# Shaping a minibinder against FdhE

A histidine among the hydrophobic side chains of a helical surface was the landmark of this site on the bacterial formate dehydrogenase accessory protein FdhE. Nearby lay an exposed strand edge and glutamate-rich loops. Every structure and binding effect described here came from prediction rather than experiment.

Target sequence: MVAKSDWTEGYCPICGKEPKIGEIRKDEEGKRYLFCHQCGFKWYFYRIKCPFCGNDEQQSLAYFEVEGEERYRVDVCNKCWRYIKTVELPKSSEEPNMDVEDIATLHLDMIAYDEGYN

Starting minibinder, 69 residues: QKRVKIKDKELSAEYFKIIMKAVRDFFPKNPLKNPKIKRYLREVLERFAKKFPPAQAAQLEKFIEILKQ

Predicted structure:
Amino acid sequence: MVAKSDWTEGYCPICGKEPKIGEIRKDEEGKRYLFCHQCGFKWYFYRIKCPFCGNDEQQSLAYFEVEGEERYRVDVCNKCWRYIKTVELPKSSEEPNMDVEDIATLHLDMIAYDEGYN
Amino acid sequence: QKRVKIKDKELSAEYFKIIMKAVRDFFPKNPLKNPKIKRYLREVLERFAKKFPPAQAAQLEKFIEILKQ
């Protein structure tokens, strides 16, 4: 399937499923990319927008960081109460294995659940 | 966008079920060959094992052992 360069939706352009994890690339001026939970396809999505409900009101969007784990954050939407884990990649970073990063951050899923997010 | 800093949390037995399901689903689908990635994931699982009582931690040990090979 050919990637759609003008795709602006929060769901996967290949299979229509939700993202499981995202990344922010500092070597691309902080652009955010999402990764499909089903097929692993990577696509660009606006950073200050909920990929699940489309909410772009900045004051209703937040993120959490655990002290000592600044590689990761949990982006949350206070309109639909969904979250997505995000890897902050420094400049010149190789693409990580996102299945590994998902496992490495299971404790962040638990924090999100404790705060009322899904 | 508001940033919130938090301290790491203790994990409950309910969260152990979530971790074990994710780990069991991961390994059949992901044959890891890169030694650096294998070591990183092993260290992650070892940290998880330390957060749980010995009976639960033992269930993670088979995956930790796979990552040593």

The binder laid its N-terminal strand along the target's strand edge and set two helices against the helical surface. Each candidate was compared with the reference, the best design up to that point, and its mutations were kept only if it became the new reference. All mutations were in the binder.

## Candidate 1

Gln1 to Ser, at the N-terminus, was predicted to diminish binding. The glutamine had packed against the target's Ile48 and Leu61 through Tyr63, and hydrogen-bonded to its Arg73 and Asp75. Serine was probably too short to do the same, although the model gave no reliable placement.

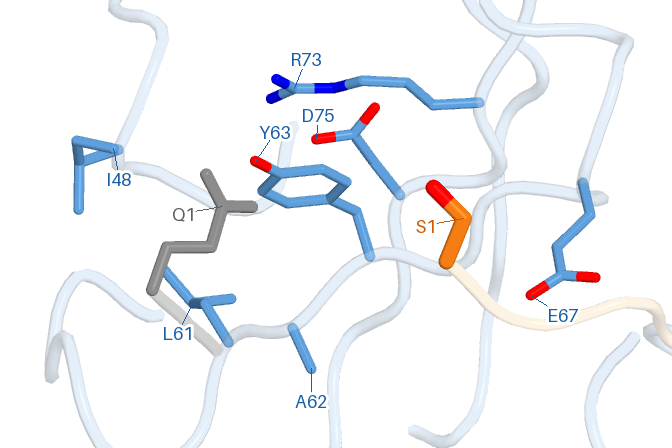
Gln1 to Ser overlaid on the earlier pose near Tyr63, Arg73 and Asp75, with the old side chain gray, the new one orange and target residues blue. In every panel, a dashed line is a polar contact in that particular model; the text counts only contacts that most of the models share.

## Candidate 2

Predicted binding diminished with Asp8 to Asn, in the loop after the strand. The aspartate had touched target Val66 and lain near the like charge of Glu69. Neutralizing it might have relieved repulsion, but the pose became uncertain, and the contacts did not explain why.

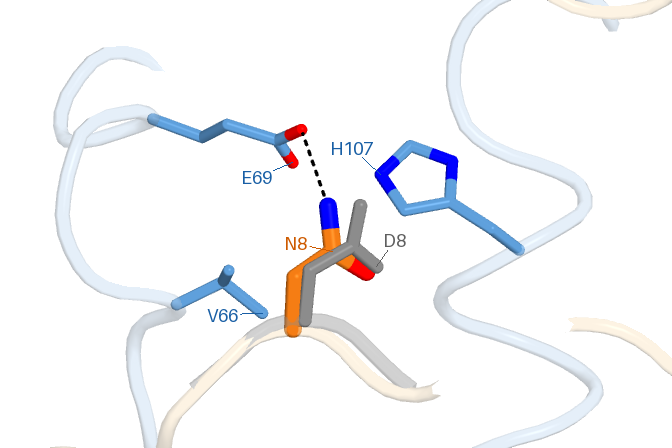
Asp8 to Asn near target Val66 and Glu69.

## Candidate 3

Lys2 to Val in the strand and Leu11 to Asn in the loop were together predicted to diminish binding. Lys2 had paired its backbone with target Leu61 and Tyr63 and packed against Ala62, while Leu11 had no lasting contact. With no dependable pose, neither mutation could be singled out.

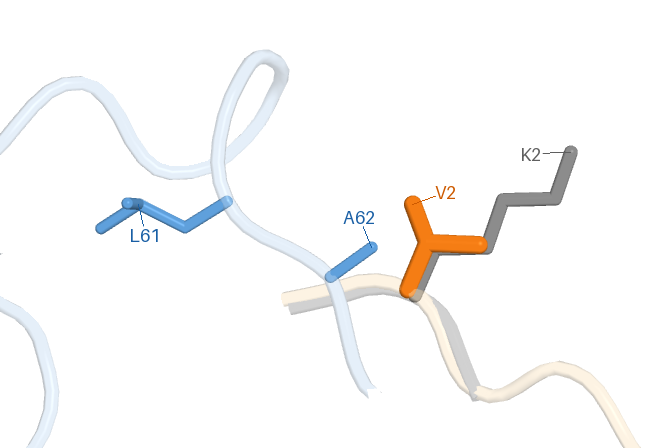
Lys2 to Val beside target Leu61 and Ala62.

## Candidate 4

Combining Arg3 to Ile in the strand with Val44 to Ile in the second helix diminished predicted binding. Arg3 had rested on target Tyr63, and Val44 on Ala104. Losing the long arginine or crowding the alanine might have mattered, but the complex was too uncertain to tell.

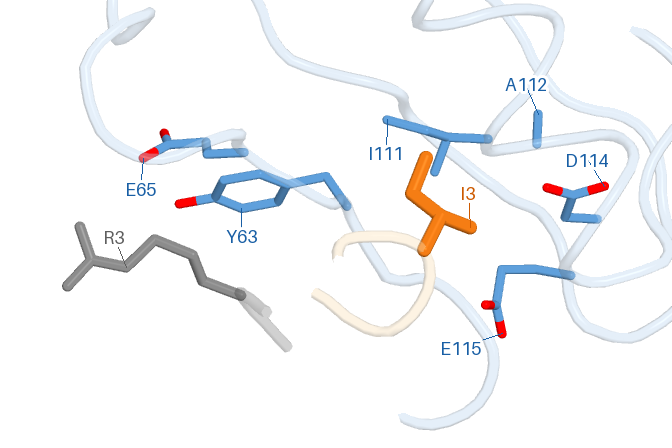
Arg3 to Ile overlaid on the earlier pose near target Tyr63 and Glu65.

## Candidate 5

Two loop mutations, Lys7 to Glu and Leu11 to Gln, were predicted to diminish binding. Lys7 had only grazed target Val66 and Glu67, and Leu11 had no regular partner. No trustworthy pose emerged, though added negative charge plausibly suited this acidic region poorly.

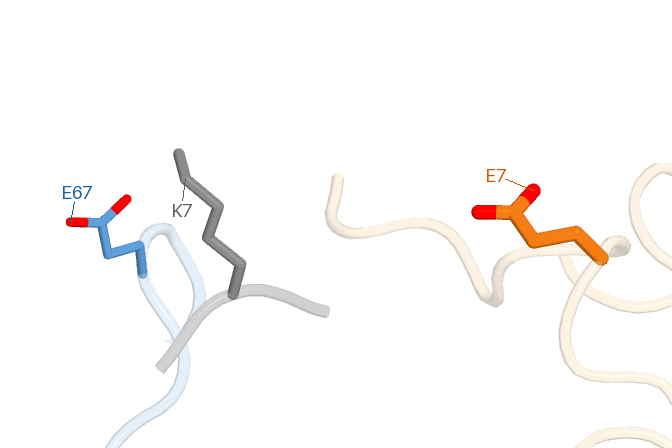
Lys7 to Glu overlaid on the earlier pose near target Glu67.

## Candidate 6

Lys2 to Arg in the strand, with Lys7 to Pro just beyond it, was predicted to boost binding, and this candidate became the reference. Arg2 retained the backbone bonds to target Leu61 and Tyr63 but lost the Ala62 packing. Pro7, like the lysine, merely brushed Val66 and Glu67. The contacts offered no explanation; proline may have stiffened the loop, but it was not tested alone.

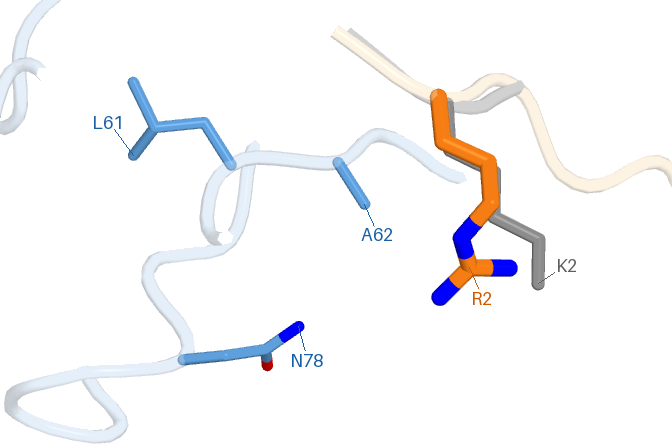
Lys2 to Arg beside target Leu61, Ala62 and Asn78.

## Candidate 7

The model predicted diminished binding for Val4 to Trp in the strand with Asp8 to Met in the loop. Trp4 kept valine's backbone pairing and extended its packing from target Phe64 to Ala62, Tyr63 and Val76. Met8 touched both Val66 and Glu69. However, the binder's Gln1 lost its bond to target Arg73, and its Phe48 left target His107, suggesting that the added bulk disturbed the fit elsewhere.

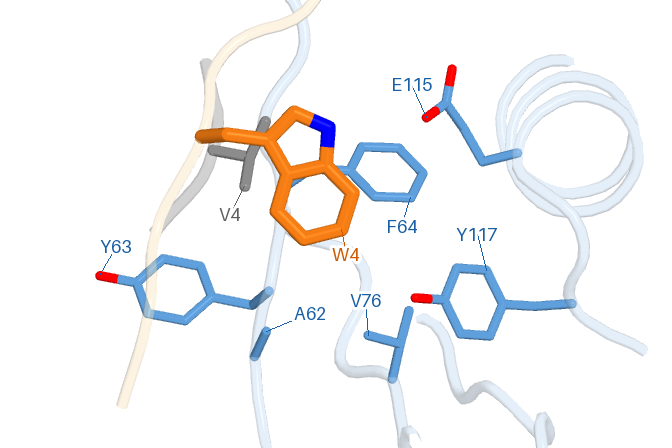
Val4 to Trp among target Ala62, Tyr63, Phe64 and Val76.

## Candidate 8

Gln1 to Tyr at the terminus, with Leu32 to Gln between the helices, left predicted binding essentially unchanged, so the reference stood. Tyrosine preserved glutamine's packing and its bond to target Arg73, but not the bond to Asp75. Neither residue at position 32 had steady target contact. Given the serine result, reach seemed to matter at position 1.

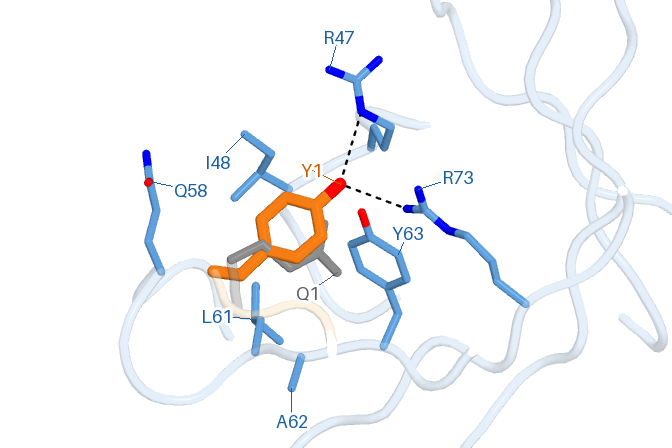
Gln1 to Tyr near target Ile48, Tyr63 and Arg73.

## Candidate 9

Lys9 to Phe in the loop and Ile19 to Thr in the first helix were predicted to diminish binding sharply. Lys9 had no persistent contact in this reference, whereas Ile19 packed on target Leu106. A smaller, polar threonine could have weakened that hydrophobic contact, but the paired mutations and unresolved pose left the cause open.

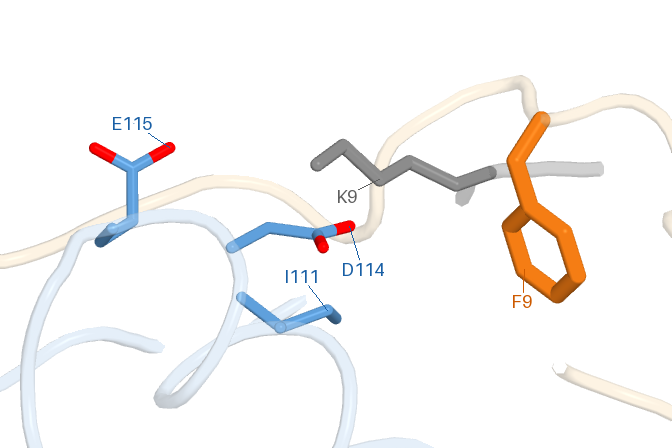
Lys9 to Phe overlaid on the earlier pose near target Ile111 and Asp114.

## Candidate 10

Arg47 to Asn, in the binder's second helix, greatly diminished predicted binding. The arginine had formed a salt bridge with target Glu69, which a short, neutral amide could not reproduce. The variant could not be placed with confidence.

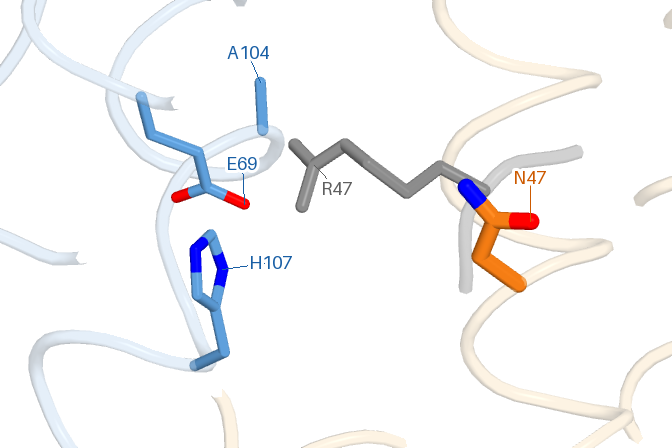
Arg47 to Asn near target Glu69 and His107.

## Candidate 11

Binder Arg47 to Val was also predicted to diminish binding steeply. It removed the same bridge to target Glu69 and gave no settled pose. Since polar and nonpolar replacements fared alike, the loss of length or charge was a likely cause.

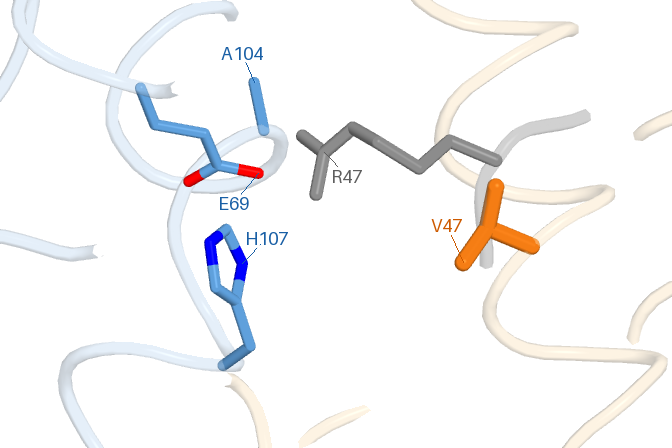
Arg47 to Val near target Glu69 and His107.

## Candidate 12

Phe48 to Tyr, in the second helix, was predicted to boost binding greatly and gave the new reference. Phenylalanine had packed on target Ala104 and His107. Tyrosine packed on Ile103 and His107 and hydrogen-bonded to His107 and to the backbone of Ile103, Ala104 and Leu106. The only chemical addition was a hydroxyl, which apparently satisfied polar groups bordering an otherwise hydrophobic patch.

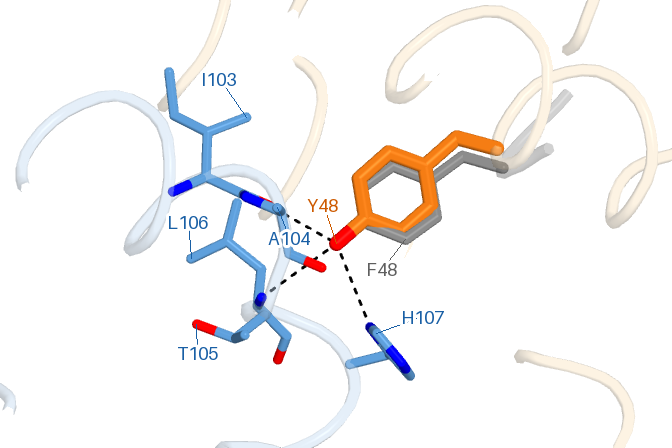
Phe48 to Tyr against target Ile103 through His107.

## Candidate 13

Predicted binding diminished greatly with binder Arg47 to Trp. In this reference the arginine only skimmed target Tyr72, while tryptophan packed on His107. Elsewhere, binder Asp8 left target Val66, Lys36 lost its bridge to target Glu94, and Tyr40 lost its bond to target Arg71. The large ring may have unsettled the second helix.

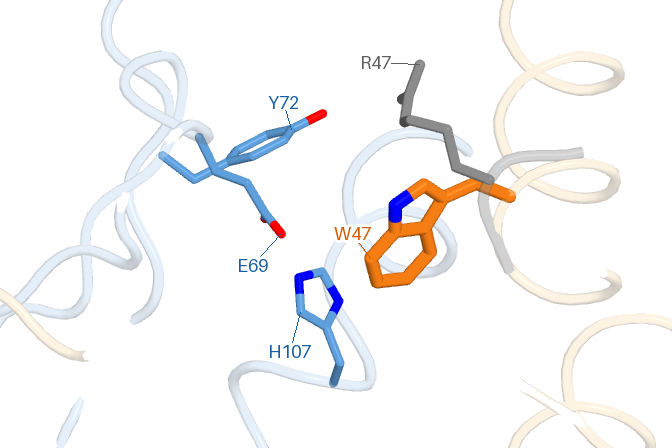
Arg47 to Trp near target Glu69, Tyr72 and His107.

## Candidate 14

Lys36 to Ser with Arg47 to Trp, both in the second helix, was predicted to diminish binding severely. Serine gave up the salt bridge to target Glu94, and tryptophan replaced an arginine with little contact. No credible pose resulted, and tryptophan alone had already been costly.

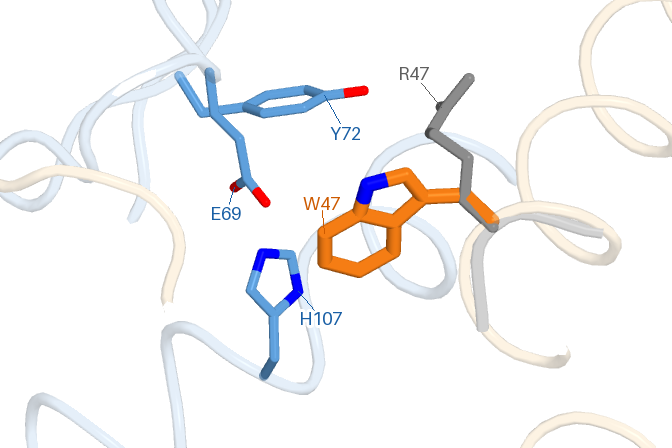
Arg47 to Trp overlaid on the earlier pose near target Glu69 and His107.

## Candidate 15

Trimming the strand with Ile6 to Val diminished predicted binding. Valine kept the packing on target Phe64 and the backbone bonds to Glu65 and Glu67, and even added contact with Val66. The contacts did not account for the loss, though valine offered less hydrophobic surface to bury.

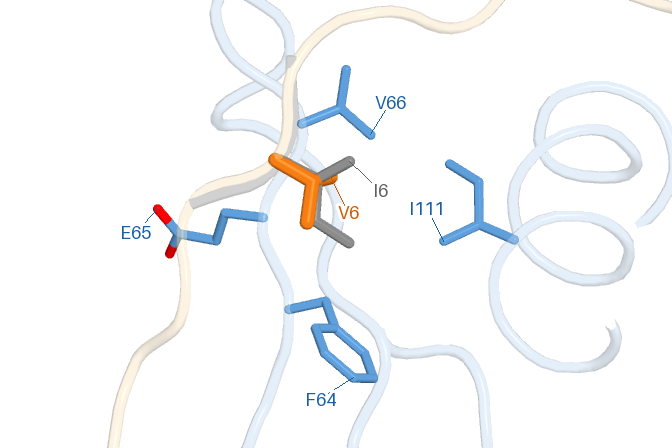
Ile6 to Val beside target Phe64 and Val66.

## Candidate 16

Tyr40 to Gln with Arg47 to Trp, both in the second helix, was predicted to boost binding, and the pair entered the reference. Tyr40 had bonded to target Arg71, Tyr72 and Glu101 and packed on Val100. Gln40 instead bonded to target Glu94 and the backbone of Glu95 and Asn97. Trp47 packed on Glu69 and His107, where arginine had only skimmed Tyr72, and binder Arg39 replaced Lys36 in bridging to Glu94.

Only Gln40 distinguished this candidate from candidate 13, so it made the difference when tryptophan was present, perhaps by letting the helix settle differently. It was never tested without Trp47.

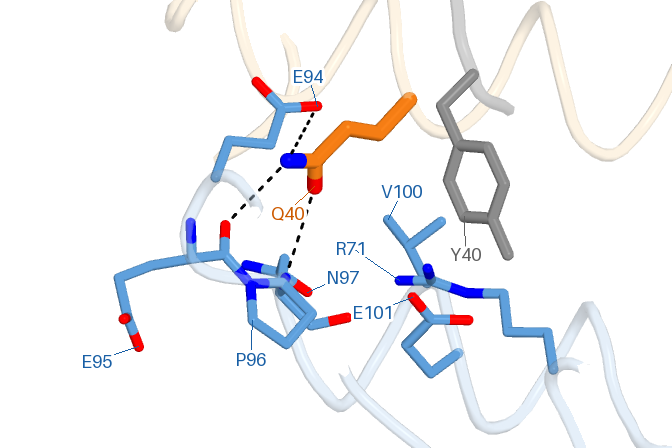
Tyr40 to Gln near target Arg71, Glu94, Glu95 and Asn97.

## Candidate 17

Asp8 to Leu in the loop and Lys36 to Ser in the second helix were predicted to diminish binding. Leu8 removed the like charge near target Glu69 and packed on Val66, while Ser36 bonded to Glu94 in place of lysine's bond to the Glu95 backbone. Binder Tyr48, however, lost its bonds to target Leu106 and His107, and Gln1 its bond to Arg73, which may have outweighed the local gains.

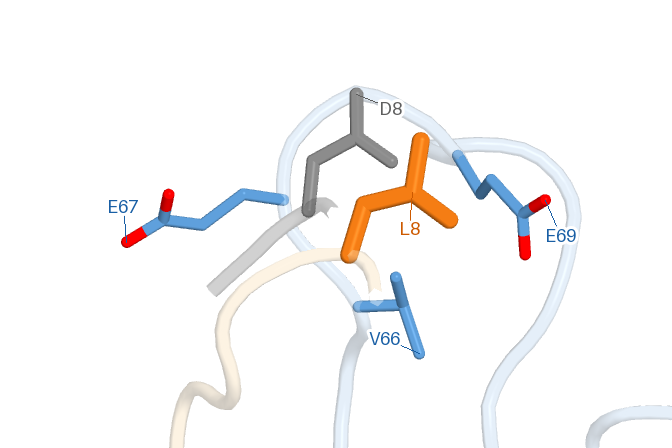
Asp8 to Leu near target Val66 and Glu69.

## Candidate 18

Two strand mutations, Val4 to Thr and Lys5 to Leu, diminished predicted binding. Thr4 touched target Glu67 but lacked valine's Phe64 packing and backbone bonds to Tyr63 and Glu65. Leu5 lost lysine's bridges to Glu65 and Glu70 and made the contacts previously held by binder Ile6. The strand had apparently slipped out of register, taking Gln1 away from target Ile48, Leu61 and Ala62.

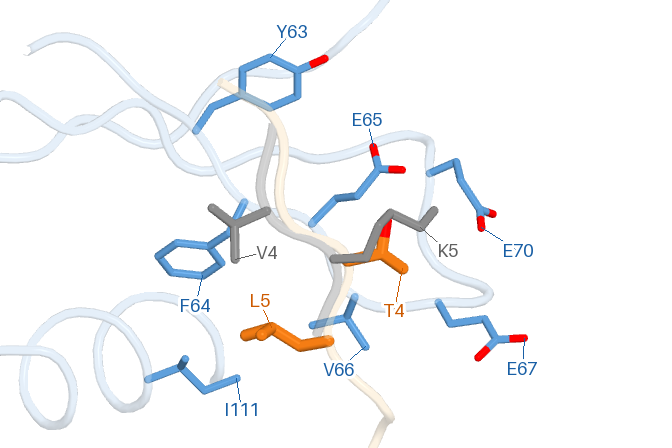
Val4 to Thr and Lys5 to Leu along target Tyr63 through Glu67.

## The final design and the target's preferences

Candidate 16 was the best overall, carrying Arg2, Pro7, Gln40, Trp47 and Tyr48. Its modelled interface was confident, and its predicted binding was greatly boosted over the start.

Final sequence: QRRVKIPDKELSAEYFKIIMKAVRDFFPKNPLKNPKIKRQLREVLEWYAKKFPPAQAAQLEKFIEILKQ

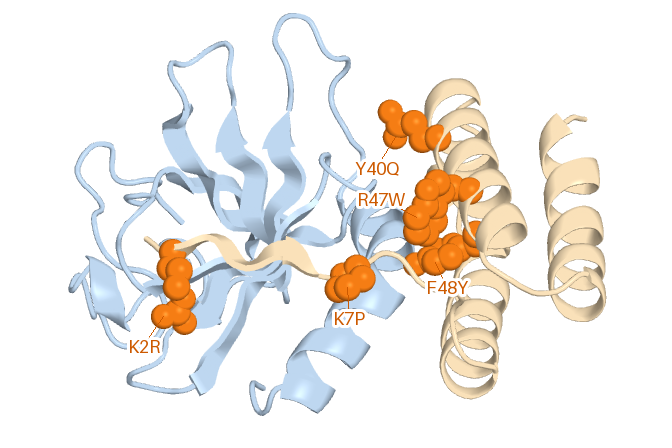
The final complex, with the target pale blue, the binder pale orange and mutated side chains as orange spheres.

Along the target's strand edge, the predictions favored backbone pairing through binder positions 2, 4 and 6. They preferred a long, hydrogen-bonding side chain at 1, hydrophobic Val4 and Ile6 against target Phe64, and a positive residue at 5 facing target Glu65 and Glu70.

On the helical surface, they favored hydrophobic residues at binder positions 19, 26, 41 and 44 covering target Val100, Ile103, Ala104 and Leu106, with Tyr15 bonding to target Asp114. The clearest preference was for binder Tyr48, a ring with a hydroxyl, beside target His107. Binder Gln40 and Arg39 supplied polar partners for the loop around target Glu94.

The predictions argued against shortening positions 1 or 6, shifting the strand register, and placing small residues at 47 or tryptophan there without Gln40. No candidate that replaced Asp8 improved, despite its acidic neighbor on the target.